The starting design is a 64-residue minibinder with three helices, set against a largely helical face of its target, an adaptor protein ClpS core domain-containing protein from Phycisphaerae.

Target sequence: MNLWQRKMIDRYTRAMEPSKQAQSTPAPNLAPPRLDRLPGWKVLLHNDQSNEFGHVIRTVARVCLLGAQEAFDRTREAHEYGLSLLTVTHREHAELLREQLAEFGLEVTIEPES

Starting binder: MSKKKLTKEQREKLKEALFSGLSFDEFEDVAKEQGLDVEDLFDEDFNKNWDKYLDEADEKYLNQ

Here is the predicted structure of the unmutated complex.
Amino acid sequence: MNLWQRKMIDRYTRAMEPSKQAQSTPAPNLAPPRLDRLPGWKVLLHNDQSNEFGHVIRTVARVCLLGAQEAFDRTREAHEYGLSLLTVTHREHAELLREQLAEFGLEVTIEPES
Amino acid sequence: MSKKKLTKEQREKLKEALFSGLSFDEFEDVAKEQGLDVEDLFDEDFNKNWDKYLDEADEKYLNQ
């Protein structure tokens, strides 16, 4: 385990007081979505001129499991457009990603895909 | 891109600039001084070693 992961875990534990015991759930909603089954939730990185570029890249790469080019591109997009789509996932995961990214000082929002 | 061969020295300089607390514009300036684009850093070798480079950056950042 590297130092960044240890430091992140330690800081996460202190900030997140209530931990949830996730229950094993049955099969997800298979019934979908005939068509536009339930949409995912977008995790959106906002431009933050106060954060160092390398800090943002490292953070999104580790939290969202992005490769180097993807992490760079997403961070550059936030810098250039003010907003960047990091990933689309289900709501609970998007909420977790937002909380984790915010712990490192990044401005992140989530919204349903529509 | 068709050509993106960095020397070892160019790669180390851009890698250090990427992780050393620069803004994006400052990082771009470092690449321009080398005659490169910022995207030249992200070749297959860099992507393959990404986890290693993240670990190196964390140690440097924590040891300031």

All structures and binding outcomes here are predicted rather than measured.

Binder residues L18, F24, F27, V38 and F42 cover a hydrophobic patch formed by the target's F53, I57 and F72. On the binder's third helix, F46 and W50 lie against target A68, while D55 and D58 form salt bridges with target R62. Each variant is made from, and compared with, the best design so far, called the parent.

## Variant 1: L18V and E39Q

With L18V and E39Q, predicted binding is weaker. In the parent, binder L18 rests on target F53 and I57, and binder E39 pairs with target R76. Valine has less reach and glutamine has no charge, but the variant's pose is too uncertain to show which matters. Neither edit is kept.

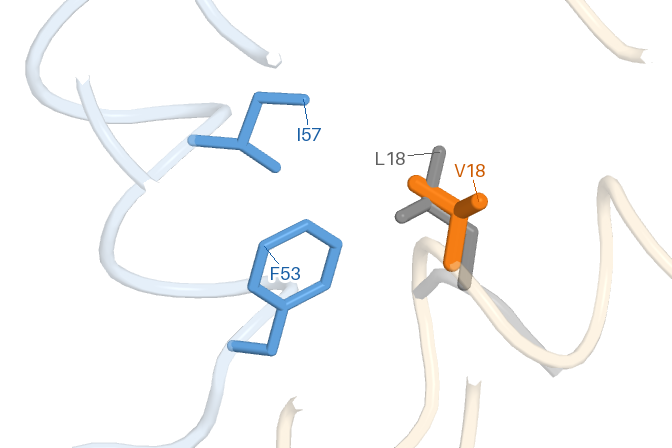
L18V is shown beside target F53 and I57, with the old side chain gray, the new one orange and target residues blue. Only one of the repeated predictions is pictured each time, with dashes for its possible hydrogen bonds; the description keeps to bonds found in a majority of the models.

## Variant 2: L22S and D25E

Together, L22S and D25E are predicted to boost binding. Serine preserves the binder loop's backbone hydrogen bond to target F53. On the second helix, the longer glutamate forms a hydrogen bond with target H79, which aspartate only grazes. Binder G21 also gains a backbone bond to target G54, and third-helix packing shifts. The added bonds may explain the gain, though neither edit is tested alone. This variant becomes the parent.

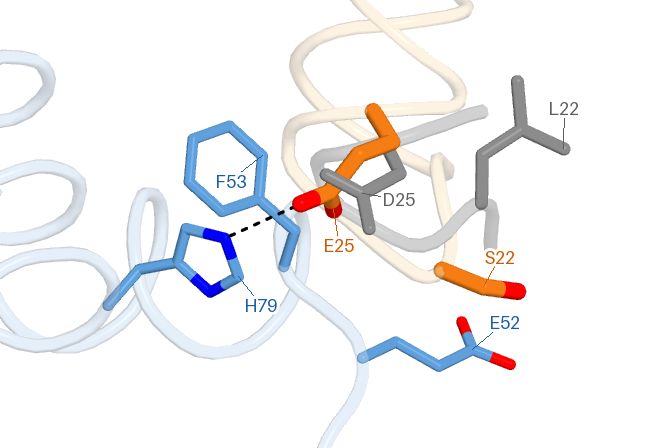
L22S and D25E appear with target E52, F53 and H79.

## Variant 3: N47E and W50F

N47E and W50F leave predicted binding about the same. On the third helix, phenylalanine retains tryptophan's packing against target A61, G67 and A68, but lacks the ring NH to bond with the backbone of target L66. Glutamate adds hydrogen bonds to the target backbone at A68 and Q69, perhaps compensating. The parent stays.

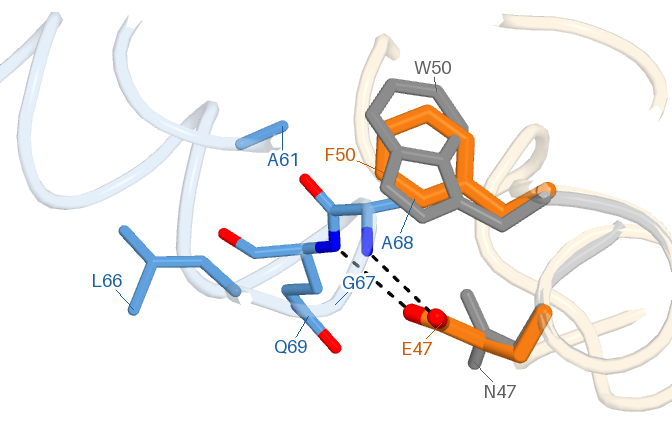
W50F and N47E appear with target A61, L66, G67, A68 and Q69.

## Variant 4: F19R and S23K

The modelled interface deteriorates with F19R and S23K. Binder F19, on the first helix, lies against target R58. Arginine keeps the backbone hydrogen bond there but loses the packing, and plausibly adds charge repulsion. Binder residue 23 only brushes target F53 in either form. Both edits are dropped.

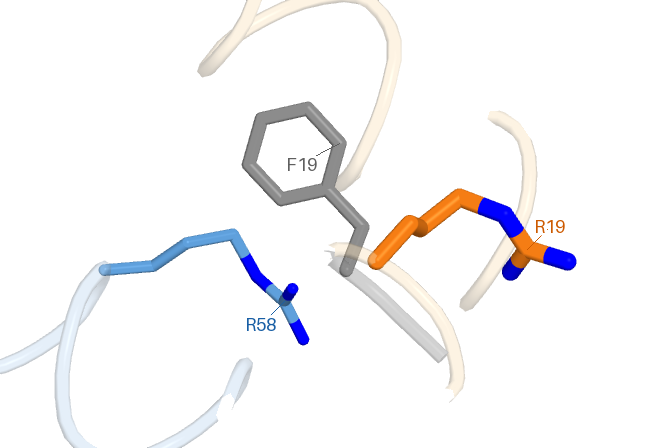
F19R is shown with target R58.

## Variant 5: N47Q and L54E

A binder carrying N47Q and L54E is far less likely to bind, by the model. No reliable pose emerges. In the parent, N47 scarcely meets the target, whereas L54 sits against target A61, so a charge at that nonpolar contact is the likelier problem. The parent is retained.

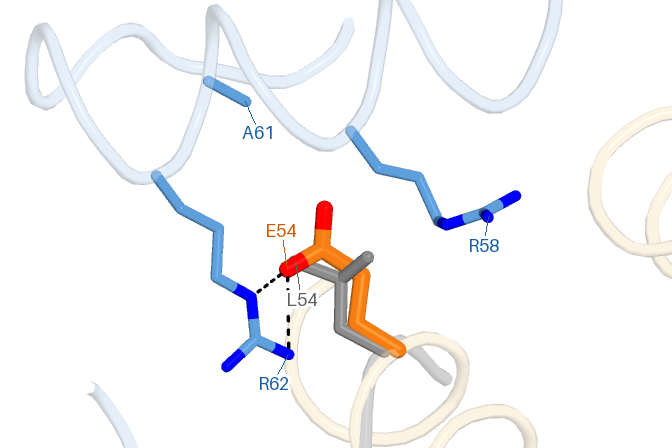
L54E appears with target R58, A61 and R62.

## Variant 6: E25Q and L54W

E25Q with L54W is predicted to diminish binding. Glutamine loses the hydrogen bond to target H79, and tryptophan lies on target G54 and R58 instead of A61. The binder shifts, possibly to accommodate the large ring, and its F19 and G21 lose their backbone bonds to the target. Neither edit carries forward.

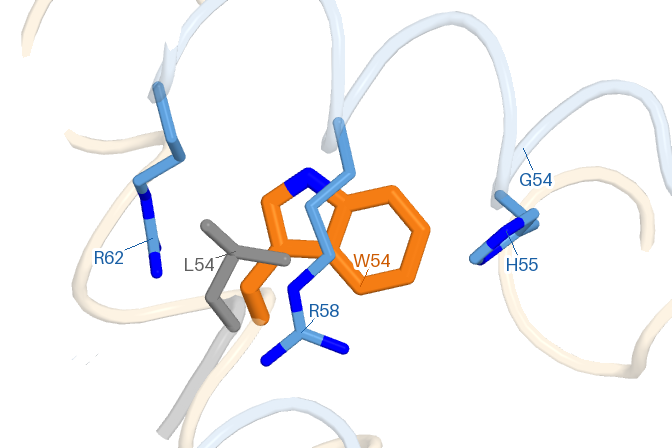
L54W is shown with target G54, H55, R58 and R62.

## Variant 7: S23M and L54Y

Predicted binding is much weaker with S23M and L54Y. Methionine finds new packing on target N51 and E52, while tyrosine trades target A61 for R58. Binder F19 and G21 again lose their backbone bonds, suggesting that a ring at binder position 54 disturbs contacts well beyond its own. The parent stands.

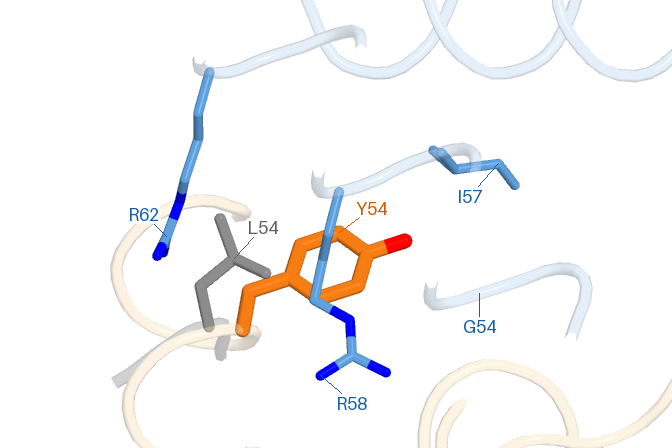
L54Y appears with target G54, I57, R58 and R62.

## Variant 8: S23T and E39I

S23T and E39I make little difference to predicted binding. Threonine, like serine, hardly reaches target F53. Isoleucine gives up glutamate's hydrogen bond to target Q69 and salt bridge to R76, but also removes a negative charge near target D73. These effects may cancel, and the edits are not adopted.

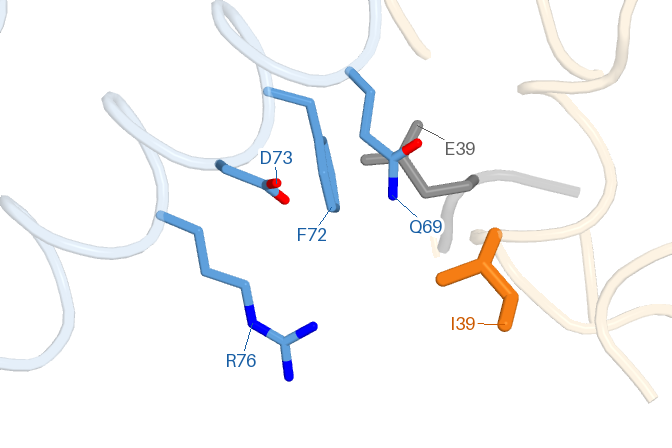
E39I is shown with target Q69, F72, D73 and R76.

## Variant 9: S23T and F42Y

When S23T accompanies F42Y, the modelled interface deteriorates. Either ring at binder loop position 42 touches target A68, Q69 and F72, and threonine remains peripheral, so the contacts do not explain the decline. Tyrosine's hydroxyl may be costly to bury. The parent is unchanged.

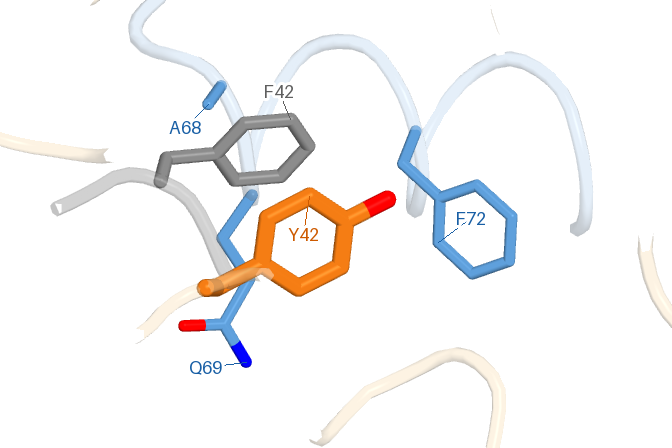
F42Y appears with target A68, Q69 and F72.

## Variant 10: S22M and F24Y

Predicted binding holds roughly steady with S22M and F24Y. Methionine keeps the bond to target F53, as expected for a contact made by the backbone. Tyrosine preserves the second helix's packing on target F53, F72 and R76 and adds H79, with no evident benefit. Neither edit is kept.

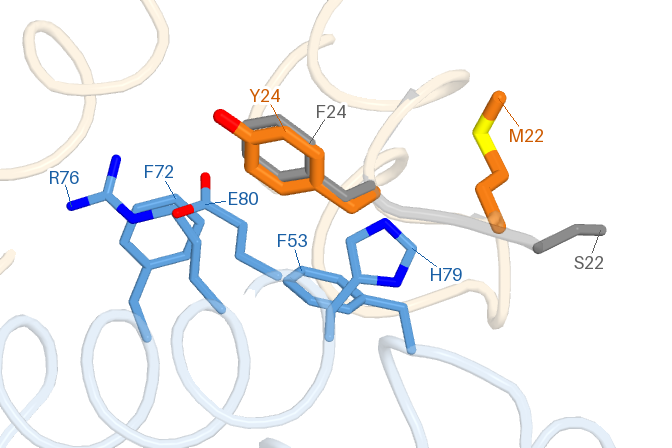
F24Y and S22M are shown with target F53, F72, R76 and H79.

## Variant 11: S20R and A57L

S20R and A57L make the design less likely to bind, by the model. Binder residue 20 only skims target E52 before and after, and leucine loses alanine's marginal contact with target R58. Such small differences offer no clear explanation. The parent remains.

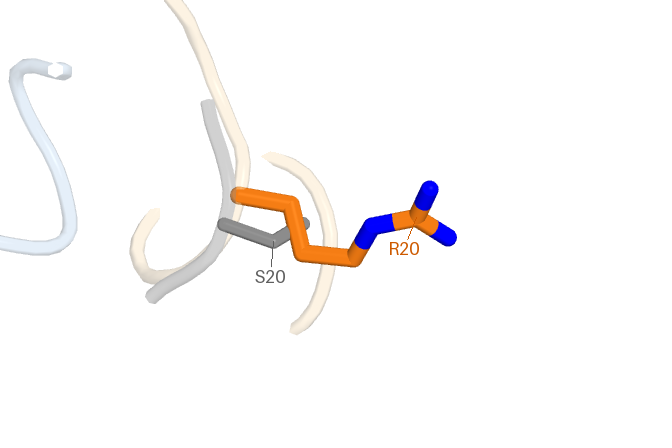
S20R is shown with no target residue near enough to draw.

## Variant 12: F42H and F46W

F42H and F46W are predicted to diminish binding sharply, and the variant cannot be placed with confidence. The parent's two phenylalanines both meet target A68, with F42 also covering target Q69 and F72. A more polar histidine and a bulkier tryptophan could each spoil that fit. Both are discarded.

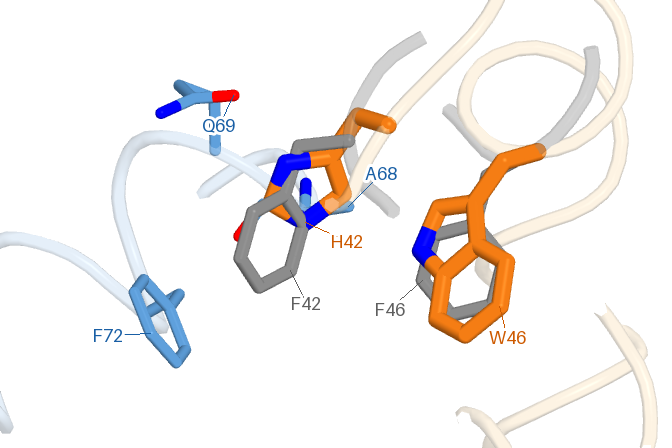
F42H and F46W appear with target A68, Q69 and F72.

## Variant 13: F27L and E39D

With F27L and E39D, the design is about as likely to bind, by the model. The smaller leucine holds target F72 but loses F53. Aspartate keeps the bond to target Q69 while leaving both R76 and D73 behind. New third-helix packing on target W4 may offset any loss. The parent stays.

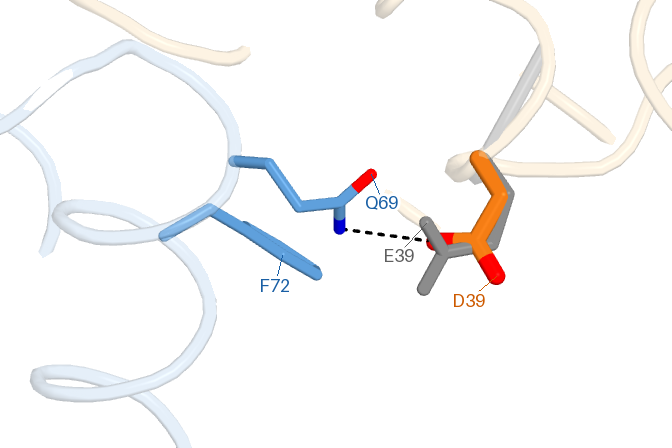
E39D is shown with target Q69 and F72.

## Variant 14: F24Y and L62F

The modelled interface is essentially unchanged by F24Y and L62F. Tyrosine covers target F53, F72 and R76 just as phenylalanine does, and binder residue 62, near the chain's end, makes no lasting contact either way. The edits are set aside.

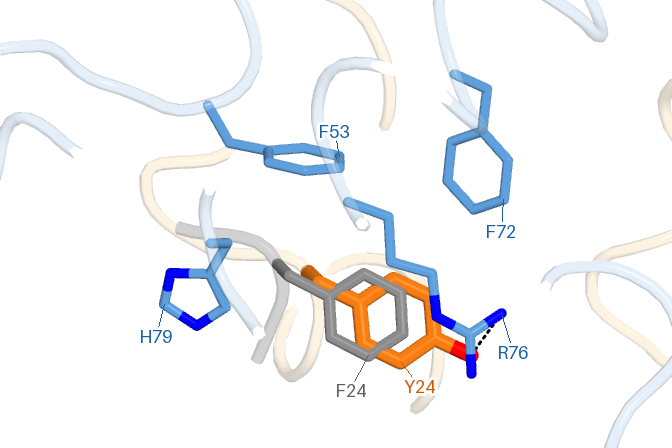
F24Y appears with target F53, F72, R76 and H79.

## Variant 15: L18F and F19P

L18F and F19P give far weaker predicted binding. Without a dependable pose, the cause can only be inferred. Proline may distort the first helix and removes the ring that lies on target R58, while phenylalanine may crowd leucine's place against target I57. The parent is retained.

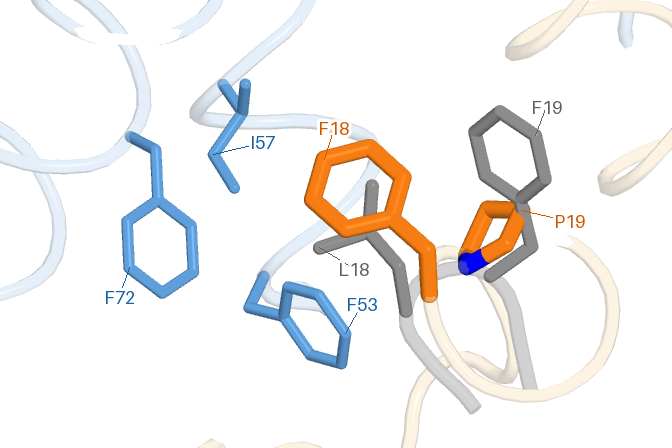
L18F and F19P are shown with target F53, I57 and F72.

## Variant 16: G21M and L54Y

Under G21M and L54Y, the modelled interface deteriorates greatly. Methionine presses against target F53 and F72, tyrosine again moves to target R58, and the pose shifts. Binder residues 19, 21, 22 and 50 all lose hydrogen bonds to the target, which the new packing apparently cannot replace. Neither edit is kept.

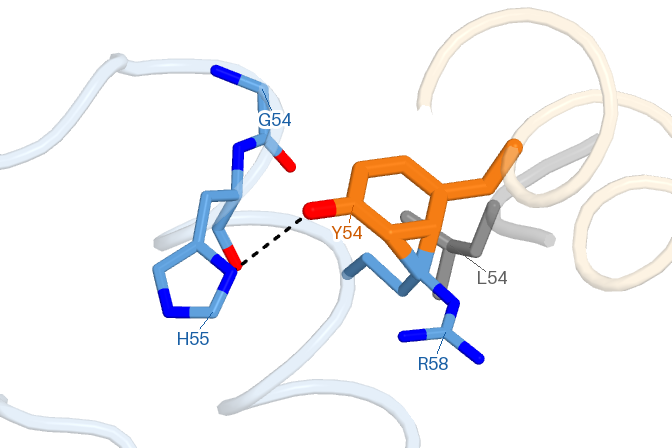
L54Y appears with target G54, H55 and R58.

## Variant 17: G21A and E39N

G21A and E39N are predicted to boost binding greatly. Glycine's backbone bonds to target G54, whereas alanine's bonds to both F53 and G54, and its methyl group may steady the loop. Neutral asparagine keeps the hydrogen bond to target Q69, giving up the R76 salt bridge along with the like charge near D73. Either edit or both could drive the gain, and both are kept.

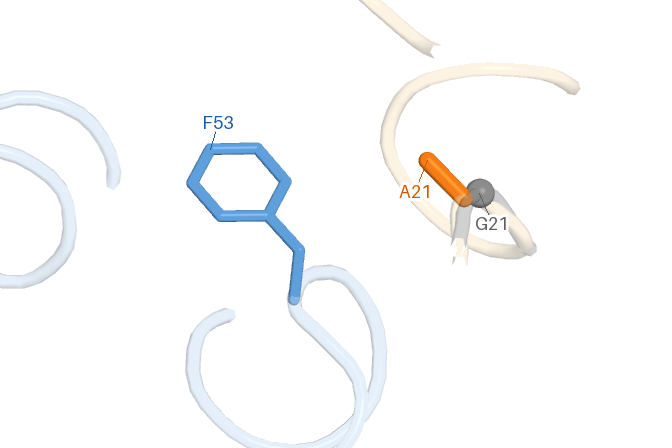
G21A is shown with target F53.

## What the target wants

The best design overall is variant 17, carrying G21A, L22S, D25E and E39N. Its interface is confidently modelled, and its predicted binding is far stronger than the starting design's.

Final binder: MSKKKLTKEQREKLKEALFSASSFEEFEDVAKEQGLDVNDLFDEDFNKNWDKYLDEADEKYLNQ

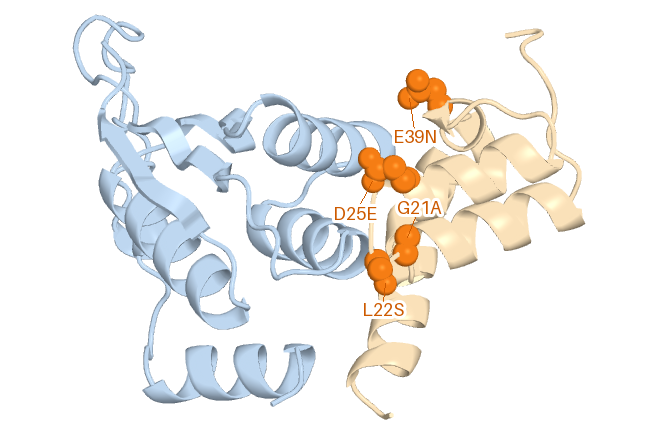
The final complex has the target in pale blue and the binder in pale orange, with side chains that differ from the start as orange spheres.

The predictions favor a hydrophobic center, with binder L18, F24, F27, V38 and F42 over target F53, I57 and F72, and aromatic F46 and W50 beside target A68. Tyrosine appears tolerated at binder position 24. Binder F19 and Y61 supply rings against target R58, while the acidic D55 and D58 pair with target R62.

Around this center, the favored binder bonds backbone to backbone with target F53 and G54 through a small alanine at 21 and a more permissive position 22. It has a neutral, polar side chain at 39 for target Q69, and leucine at 54 against target A61. Although all edits come in pairs, the predictions argue against aromatic or acidic residues at binder position 54, resizing L18, or replacing F19 or F42. Above all, they disfavor added bulk that costs backbone hydrogen bonds.